Edits to a minibinder against a Bacteroidota nitroreductase domain-containing protein

The site on this nitroreductase domain-containing protein mixes two kinds of chemistry. A short helical stretch presents a proline and leucines among acidic side chains and an arginine, so a binder had to cover nonpolar surface without stranding the neighboring charges. The structures and binding changes described here all came from computation, not measurement.

Target sequence: METSKIPFLKNRSYRRFDQSATIPLEHLESMVEAARLSPSSRNVQPIKFYLSNDPLLNREIFPALAWAGYLKEWEGPAEGERPSAYIILLHDKDVSAGYSCDHGIFAQSILLRAVELGWGGCMIASIKKSELQGVLELPVGLDPILVVALGKPIETVVVDNAVNGEIKYWREPDGTHHVPKRPMDELIYRNNR

Starting binder, 63 residues: GISLEELKRETAGNPKAKAFLEELLAKGLRERALERSNRIIRRYMRQGKTRREAKEAVVKIMA

Structure prediction before any mutation:
């Protein structure tokens, strides 16, 4: 039996990176190829991708992103630890009025490919759309809907079993990041009869 | 558009912006930095800013 190695455990939401580690454009394009090969609802393919590994443009993109989550006093990574690249998913309204779950499918394919190439990242949905539209000089028909932040991770992220429904991610004093996951028997719906 | 000498002058009074520009130059990104800076300047001026205000925005982004 051939063993398939899909890197599910290495595919973590990383939020701190070695910002000096440049992701080659060819690697970003390879990640988009993984998205291109992914299923699209009714094969509509309504999403375009904007790629940046440019340090100055990255400085324009970063302020449009919200990093808060459960880490309330954290405003995102400090300079030097920010993403070294972004892939911004754009809904092309000239192709279709909607995109179903395509953005999630494509972003997950991007992240899995990033892990295969030695990178990591996270998805950021809380974004200042008007600011990004201006920074990227987007035409009216392209709407930014999701950002994939990318870089060389510098944090350790561990998956734990959630206890008593406690799903908030948290950090140890040494910086290890914990992501509690609901147990399988909670996720699999079963009728009592 | 903005020259490298002008960009160096504009960043000289801001240690963080100066350090960032020096980093870009050390990485061989001179042309990319000038191109992006000029796009920022044009964008701010289209929004009604003066050229001076647009250059200040470039420095703020680099800081």
């Amino acid at each position: 039996m051939e063993t398939s190695k899909i890197p599910f455990l290495k595919n973590r939401s990383y939020r701190r990176f070695d910002q000096s580690a440049t992701i080659p454009l060819e690697h970003l394009e390879s990640m988009v190829e993984a998205a291109r090969l992914s299923p699209s609802s009714r094969n509509v393919q309504p999403i375009k991708f904007y790629l940046s590994n440019d340090p100055l443009l990255n400085r324009e993109i970063f302020p449009a992103l919200a990093w808060a989550g459960y880490l309330k006093e954290w405003e995102g990574p400090a300079e030097g630890e920010r993403p070294s690249a972004y892939i911004i998913l754009l809904h092309d309204k000239d192709v279709s009025a909607g995109y179903s779950c395509d953005h999630g499918i494509f972003a997950q394919s991007i992240l899995l490919r990033a892990v295969e190439l030695g990178w990591g990242g996270c998805m950021i949905a809380s974004i200042k759309k008007s600011e990004l539209q201006g920074v990227l000089e987007l035409p009216v028909g392209l709407d930014p809907i999701l950002v994939v932040a990318l870089g060389k991770p510098i944090e350790t992220v561990v998956v734990d079993n959630a206890v008593n429904g406690e799903i908030k991610y948290w950090r140890e004093p040494d910086g290890t990041h914990h992501v509690p996951k609901r147990p399988m028997d909670e996720l699999i719906y079963r009728n009592n009869r | 558009g903005i020259s490298l000498e002008e960009l160096k002058r504009e960043t000289a009074g801001n240690p963080k912006a100066k350090a960032f520009l020096e980093e870009l130059l050390a990485k061989g990104l001179r042309e990319r930095a000038l191109e992006r800076s000029n796009r920022i300047i044009r964008r701010y001026m289209r929004q009604g800013k003066t050229r001076r205000e647009a250059k200040e925005a470039v420095v703020k982004i680099m800081a």

In the starting model, binder F20, L24 and L29 gathered around target P55. Arginines along the binder's third helix paired with target D54, E60 and E137, while the end of its fourth helix met target L56, R59 and E60. Every edit below is to the binder, and each step was compared with the working design, the best one up to that point.

Step 1. L24T+R43Y+I61H replaced a leucine resting on target P55, an arginine paired with target E60, and an isoleucine lying against target R59 and E60. Relative to the working design, the combination seemed to strongly disfavor complex formation in the model. No reliable pose emerged. Losing nonpolar cover and a salt bridge together could explain this, but the edits could not be judged separately.

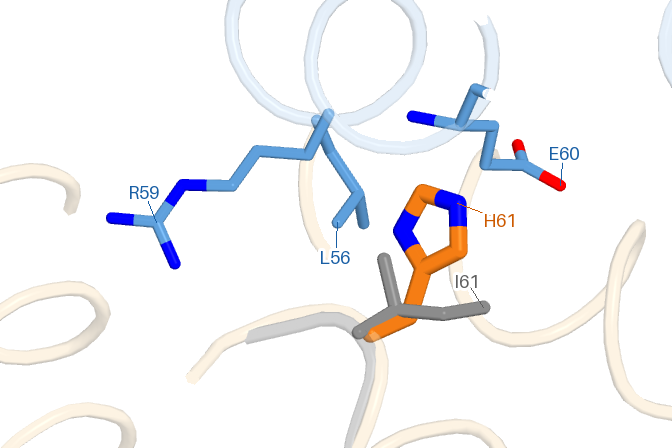
I61H overlaid on the earlier pose near target L56, R59 and E60, with the old side chain gray, the new one orange and target residues blue. In every panel, a dashed line is a polar contact in that particular model; the description keeps to bonds found in a majority of the models.

Step 2. I61D+M62Q+A63Q rewrote the binder's C-terminus, where I61 and M62 hydrogen-bonded to target R59 through their backbones, M62 touched target L56, and A63 grazed R59. With these edits, the binder ended up with much worse predicted binding. Its placement became uncertain. The tail had become more polar, and an aspartate near target E60 may have been repelled.

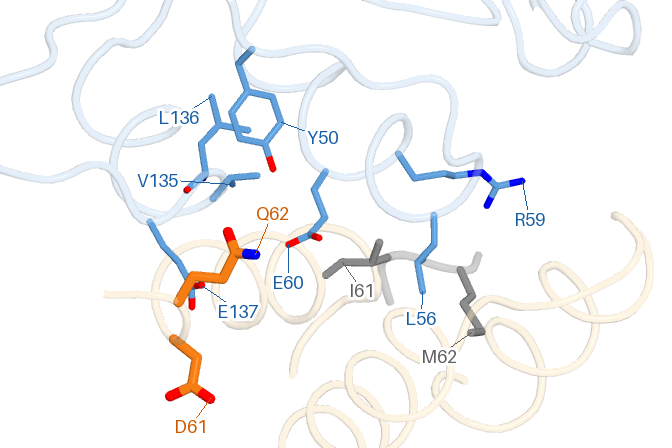
I61D and M62Q overlaid on the earlier pose, with target L56, R59, E60 and nearby residues.

Step 3. I40F was examined next, at an isoleucine set against target L56 and E60. Predicted binding was greatly diminished by it, and the model could not settle on a complex. Both side chains are hydrophobic, so the rigid, larger ring probably suited the space poorly.

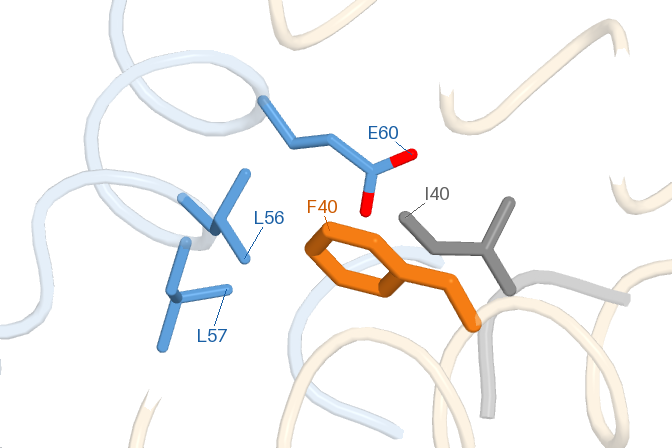
I40F beside target L56, L57 and E60.

Step 4. A63W enlarged the last residue, which had only brushed target R59. According to the prediction, it made the binder far worse at holding the target. No dependable pose remained to explain why, though the indole may have disturbed the neighboring backbone's approach to R59.

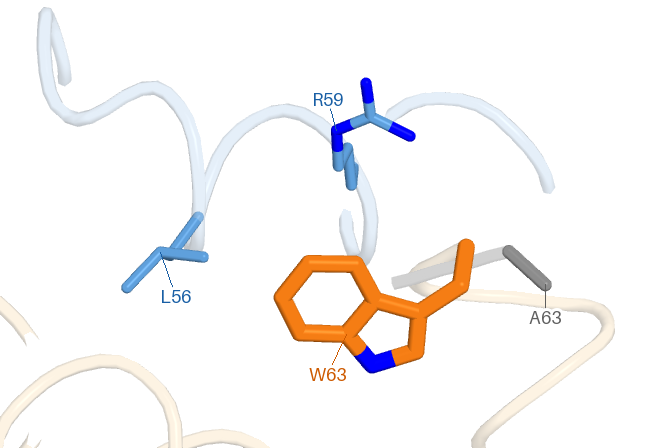
A63W beside target L56 and R59.

Step 5. F20W+R43V altered the phenylalanine spanning target P55, L56 and R59, and the arginine bridging to target E60. The predicted result: a much worse binder, with no trustworthy placement. Valine could not form the salt bridge and tryptophan needed more room, so either might have been responsible.

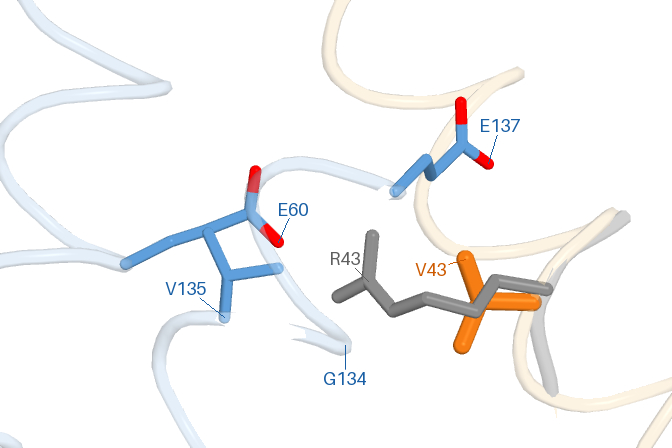
R43V overlaid on the earlier pose, with target E60, G134, V135 and E137.

Step 6. M62A trimmed the methionine that touched target L56 and whose backbone bonded to target R59. Relative to the working design, it appeared to weigh heavily against the modelled complex. The pose was unresolved. Alanine keeps the same backbone groups, suggesting that the longer side chain helped seat this end of the helix.

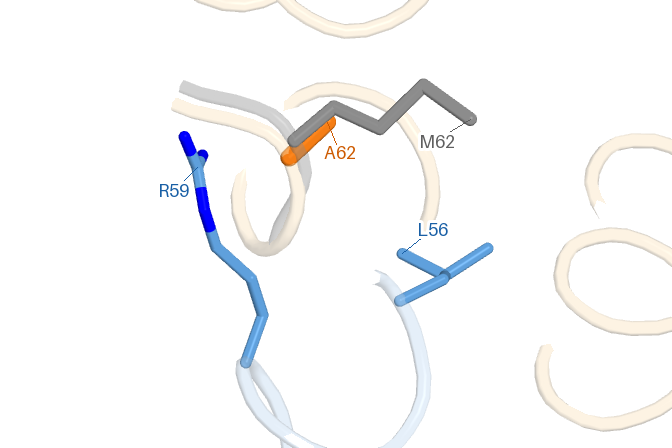
M62A overlaid on the earlier pose, with target L56 and R59.

Step 7. I61V took one carbon from the isoleucine lying against target R59 and E60. As for this edit, the binder ended up binding worse in the prediction. The model gave no firm pose, but the decline after so conservative a change suggested that isoleucine's extra reach was useful.

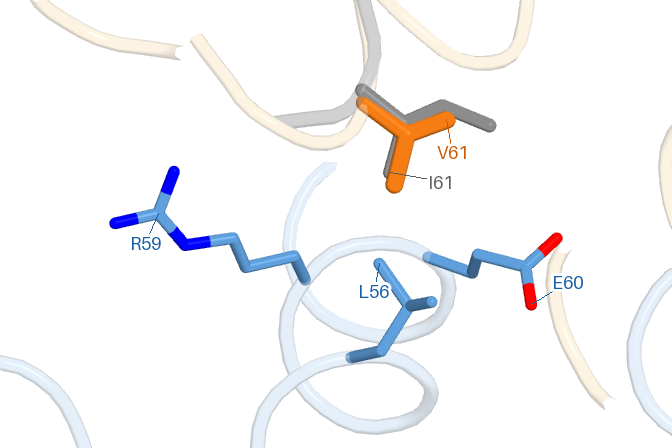
I61V beside target L56, R59 and E60.

Step 8. R32K+R36K+I40S was examined along the third helix. R32 had paired with target D54, R36 had lain across target L56 and L57 while pairing with E60, and I40 had touched L56 and E60. Computed binding was sharply diminished, and the binder could not be placed with confidence. The lysines preserved charge, so lost hydrophobic bulk at position 40 was a plausible but unisolated cause.

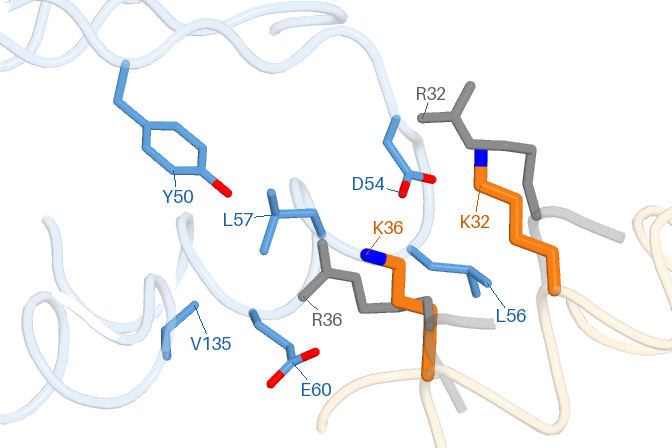
R36K and R32K with target D54, L56, L57, E60 and nearby residues.

Step 9. R36T shortened the arginine that crossed target L56 and L57 and formed a salt bridge with E60. According to the prediction, it made the binder far better at holding the target, and it entered the working design. T36 still touched both leucines, and now contacted and hydrogen-bonded to target D54. Binder R39 gained hydrogen bonds to target Y50 and the L136 backbone, and settled against E137. Threonine's methyl and hydroxyl apparently suited this border between leucines and an acid better than a long charged chain did.

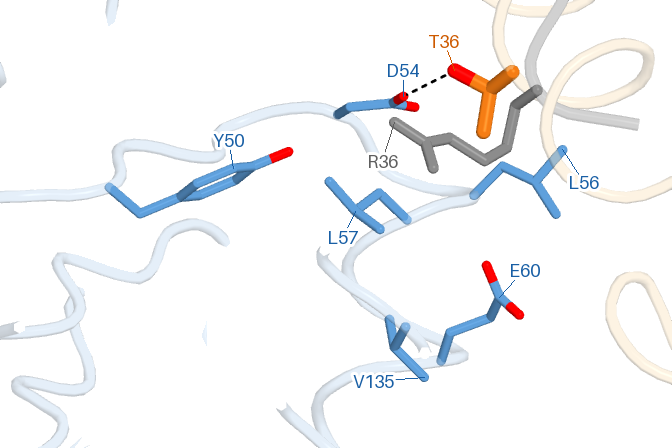
R36T with target D54, L56, L57, E60 and nearby residues.

Step 10. L24D+R32S+I40F changed the leucine on target P55, the isoleucine on target L56 and E60, and the arginine that now touched target D54 and hydrogen-bonded to N53. The computed outcome: a far poorer binder, lacking a credible pose. I40F had already been costly alone, and a carboxylate facing proline may have added to the penalty.

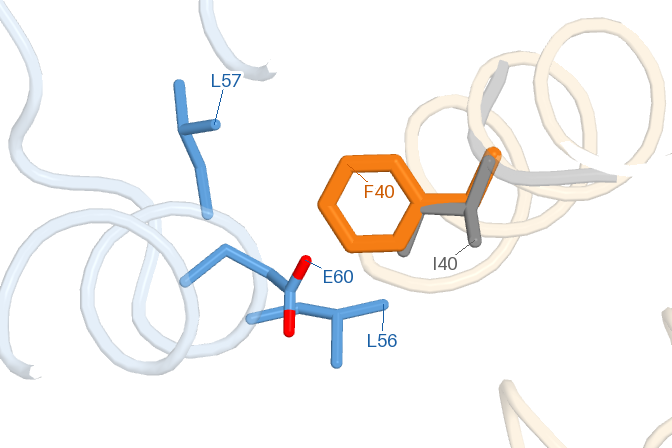
I40F near target L56, L57 and E60.

Step 11. L24I exchanged the leucine against target P55 for its isomer. Relative to the working design, it seemed to strongly disfavor the predicted complex. I24 still touched P55, while binder R39 no longer rested against target E137. These contacts hardly explained so large a drop, though branching closer to the backbone may have strained the helix or its fit.

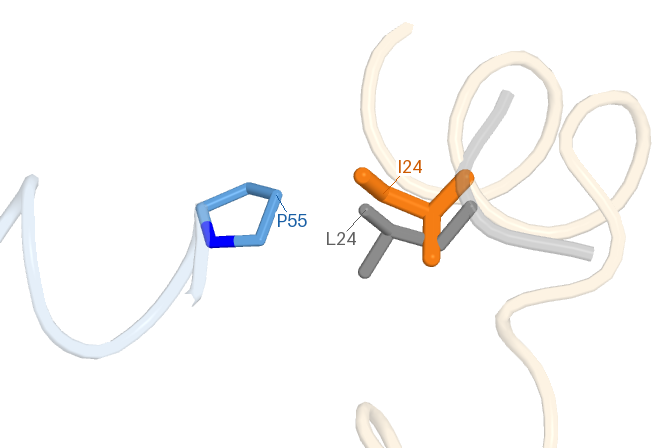
L24I beside target P55.

Step 12. R32M+S37A replaced the arginine at target N53 and D54, and a serine skimming target L56. With this pair, the binder ended up with better predicted binding, and both edits were kept. M32 stayed against D54 without the N53 hydrogen bond, and A37 remained marginal to L56. Binder R39 lost its bond to the target L136 backbone, and binder M62 lost contact with L56. The contacts thus did not explain the gain. Alanine's preference for helices may have helped, but neither edit was tested alone.

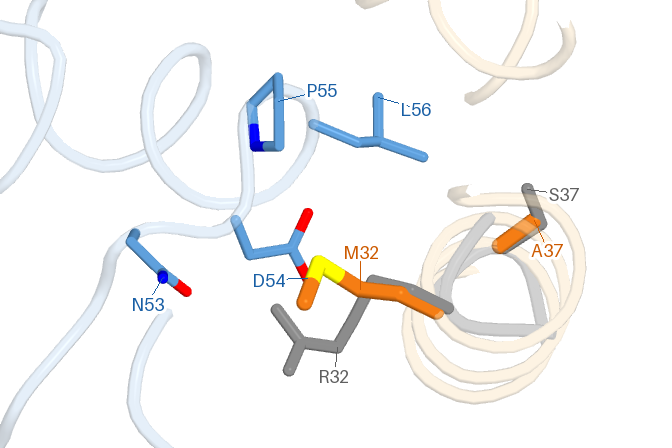
R32M and S37A with target N53, D54, P55 and L56.

Step 13. Y44K was examined at a tyrosine with no persistent target contact. Predicted binding was essentially unaffected, and the edit was not kept. The lysine also made no lasting contact, consistent with a position outside the interface.

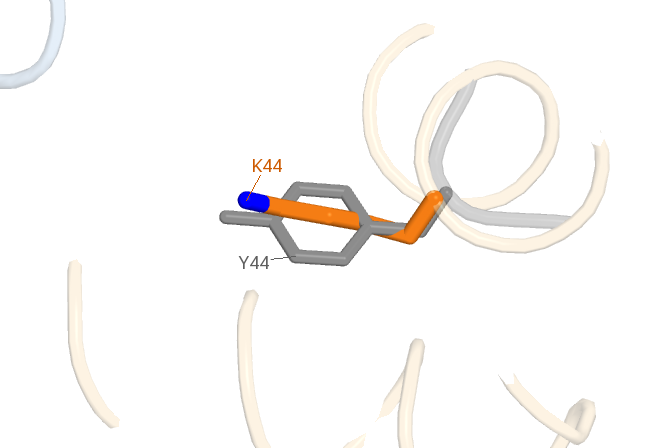
Y44K, with no target residue close enough to be drawn.

Step 14. R39I+I61V changed the arginine against target E137 and the isoleucine that now touched target L56 and E60. According to the prediction, the pair left the binder much worse at holding the target. I39 scarcely reached E137, although V61 kept the isoleucine's contacts, including the backbone bond to target R59, and binder R43 picked up target V135. Removing a positive charge near E137 probably hurt, but I61V had also been unfavorable alone.

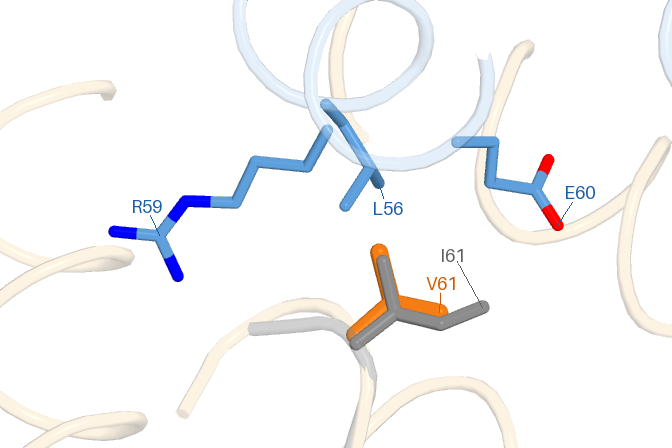
I61V with target L56, R59 and E60.

Step 15. S3T+A33L+E35N changed two residues without lasting target contacts and an alanine at the fringe of target L56. The predicted result: a better binder, which became the working design. L33 now pressed against L56, while T3 and N35 made no regular contact. Added nonpolar cover was the likeliest reason, although removing a negative charge near an acidic site could also have contributed.

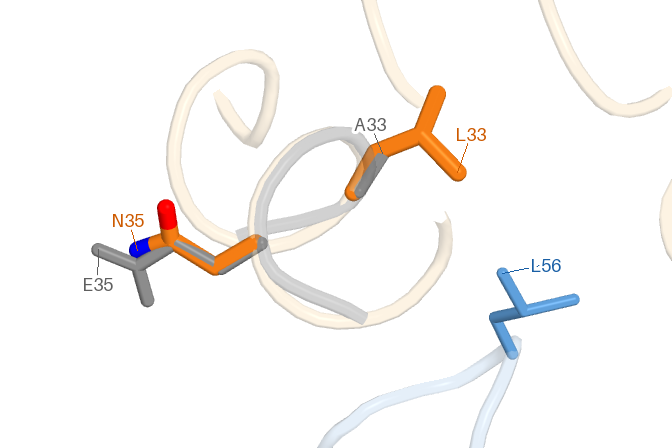
A33L and E35N with target L56.

Step 16. L33K+I61E+M62A replaced two side chains on target L56, one also touching E60, and the methionine whose backbone bonded to target R59. Relative to the working design, the set appeared to strongly disfavor binding in the model. No convincing pose was found. Charges beside L56, one also near the like-charged E60, were probably unfavorable, and M62A had been damaging alone.

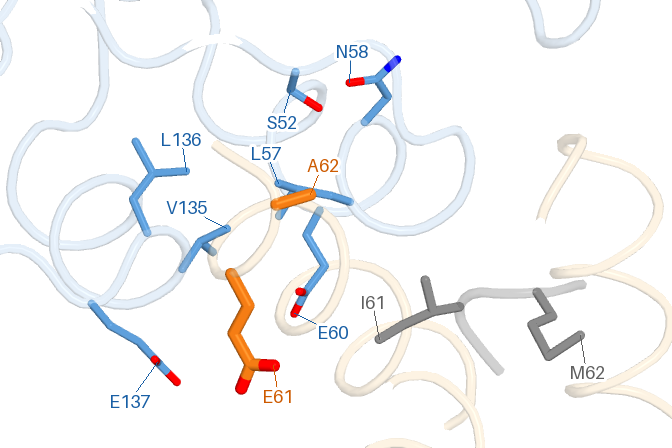
I61E and M62A overlaid on the earlier pose, with target L57, N58, E60 and nearby residues.

Step 17. L33F+I61R enlarged the leucine on target L56 and the isoleucine on target L56 and E60. After these edits, the binder ended up with worse predicted binding, and neither was kept. F33 still touched L56. R61 retained the earlier contacts, lay against target R59 and added a salt bridge to E60. The extra contacts did not bring a gain, perhaps because of crowding or repulsion from R59.

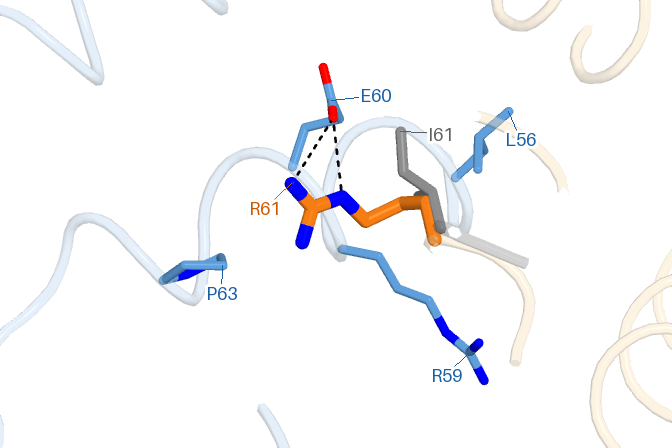
I61R with target L56, R59, E60 and P63.

The best design was the one from step 15, carrying S3T+R32M+A33L+E35N+R36T+S37A. It was predicted to bind far better than the starting binder, with a confidently modelled interface.

Final binder: GITLEELKRETAGNPKAKAFLEELLAKGLREMLLNTANRIIRRYMRQGKTRREAKEAVVKIMA

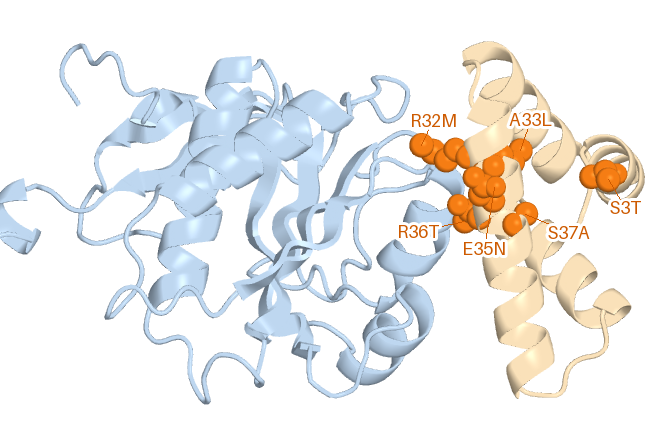
The final complex, with the target pale blue, the binder pale orange and side chains that differ from the start as orange spheres.

The predictions favored closely fitted nonpolar cover for target P55 and L56: binder F20, L24 and L29 around the proline, and F20, L33, I40 and I61 around the leucine. The clearest gain came from a small, hydrogen-bonding threonine at binder position 36, between target D54, L56 and L57, and an uncharged methionine was accommodated at 32. At the edges, the best model paired binder R43 with target E60 and binder R46 with target E137, bonded binder K27 to the target S20 backbone, and held target R59 through the backbones of binder I61 and M62.

The single edits argued against reshaping L24, putting a ring at 40, shortening I61 or M62, or adding bulk at 63. Less directly, the combined edits argued against charges at binder positions 24, 33 and 61, and against removing R39 or R43. Overall, the predictions favored side chains of the right size and shape over additional salt bridges.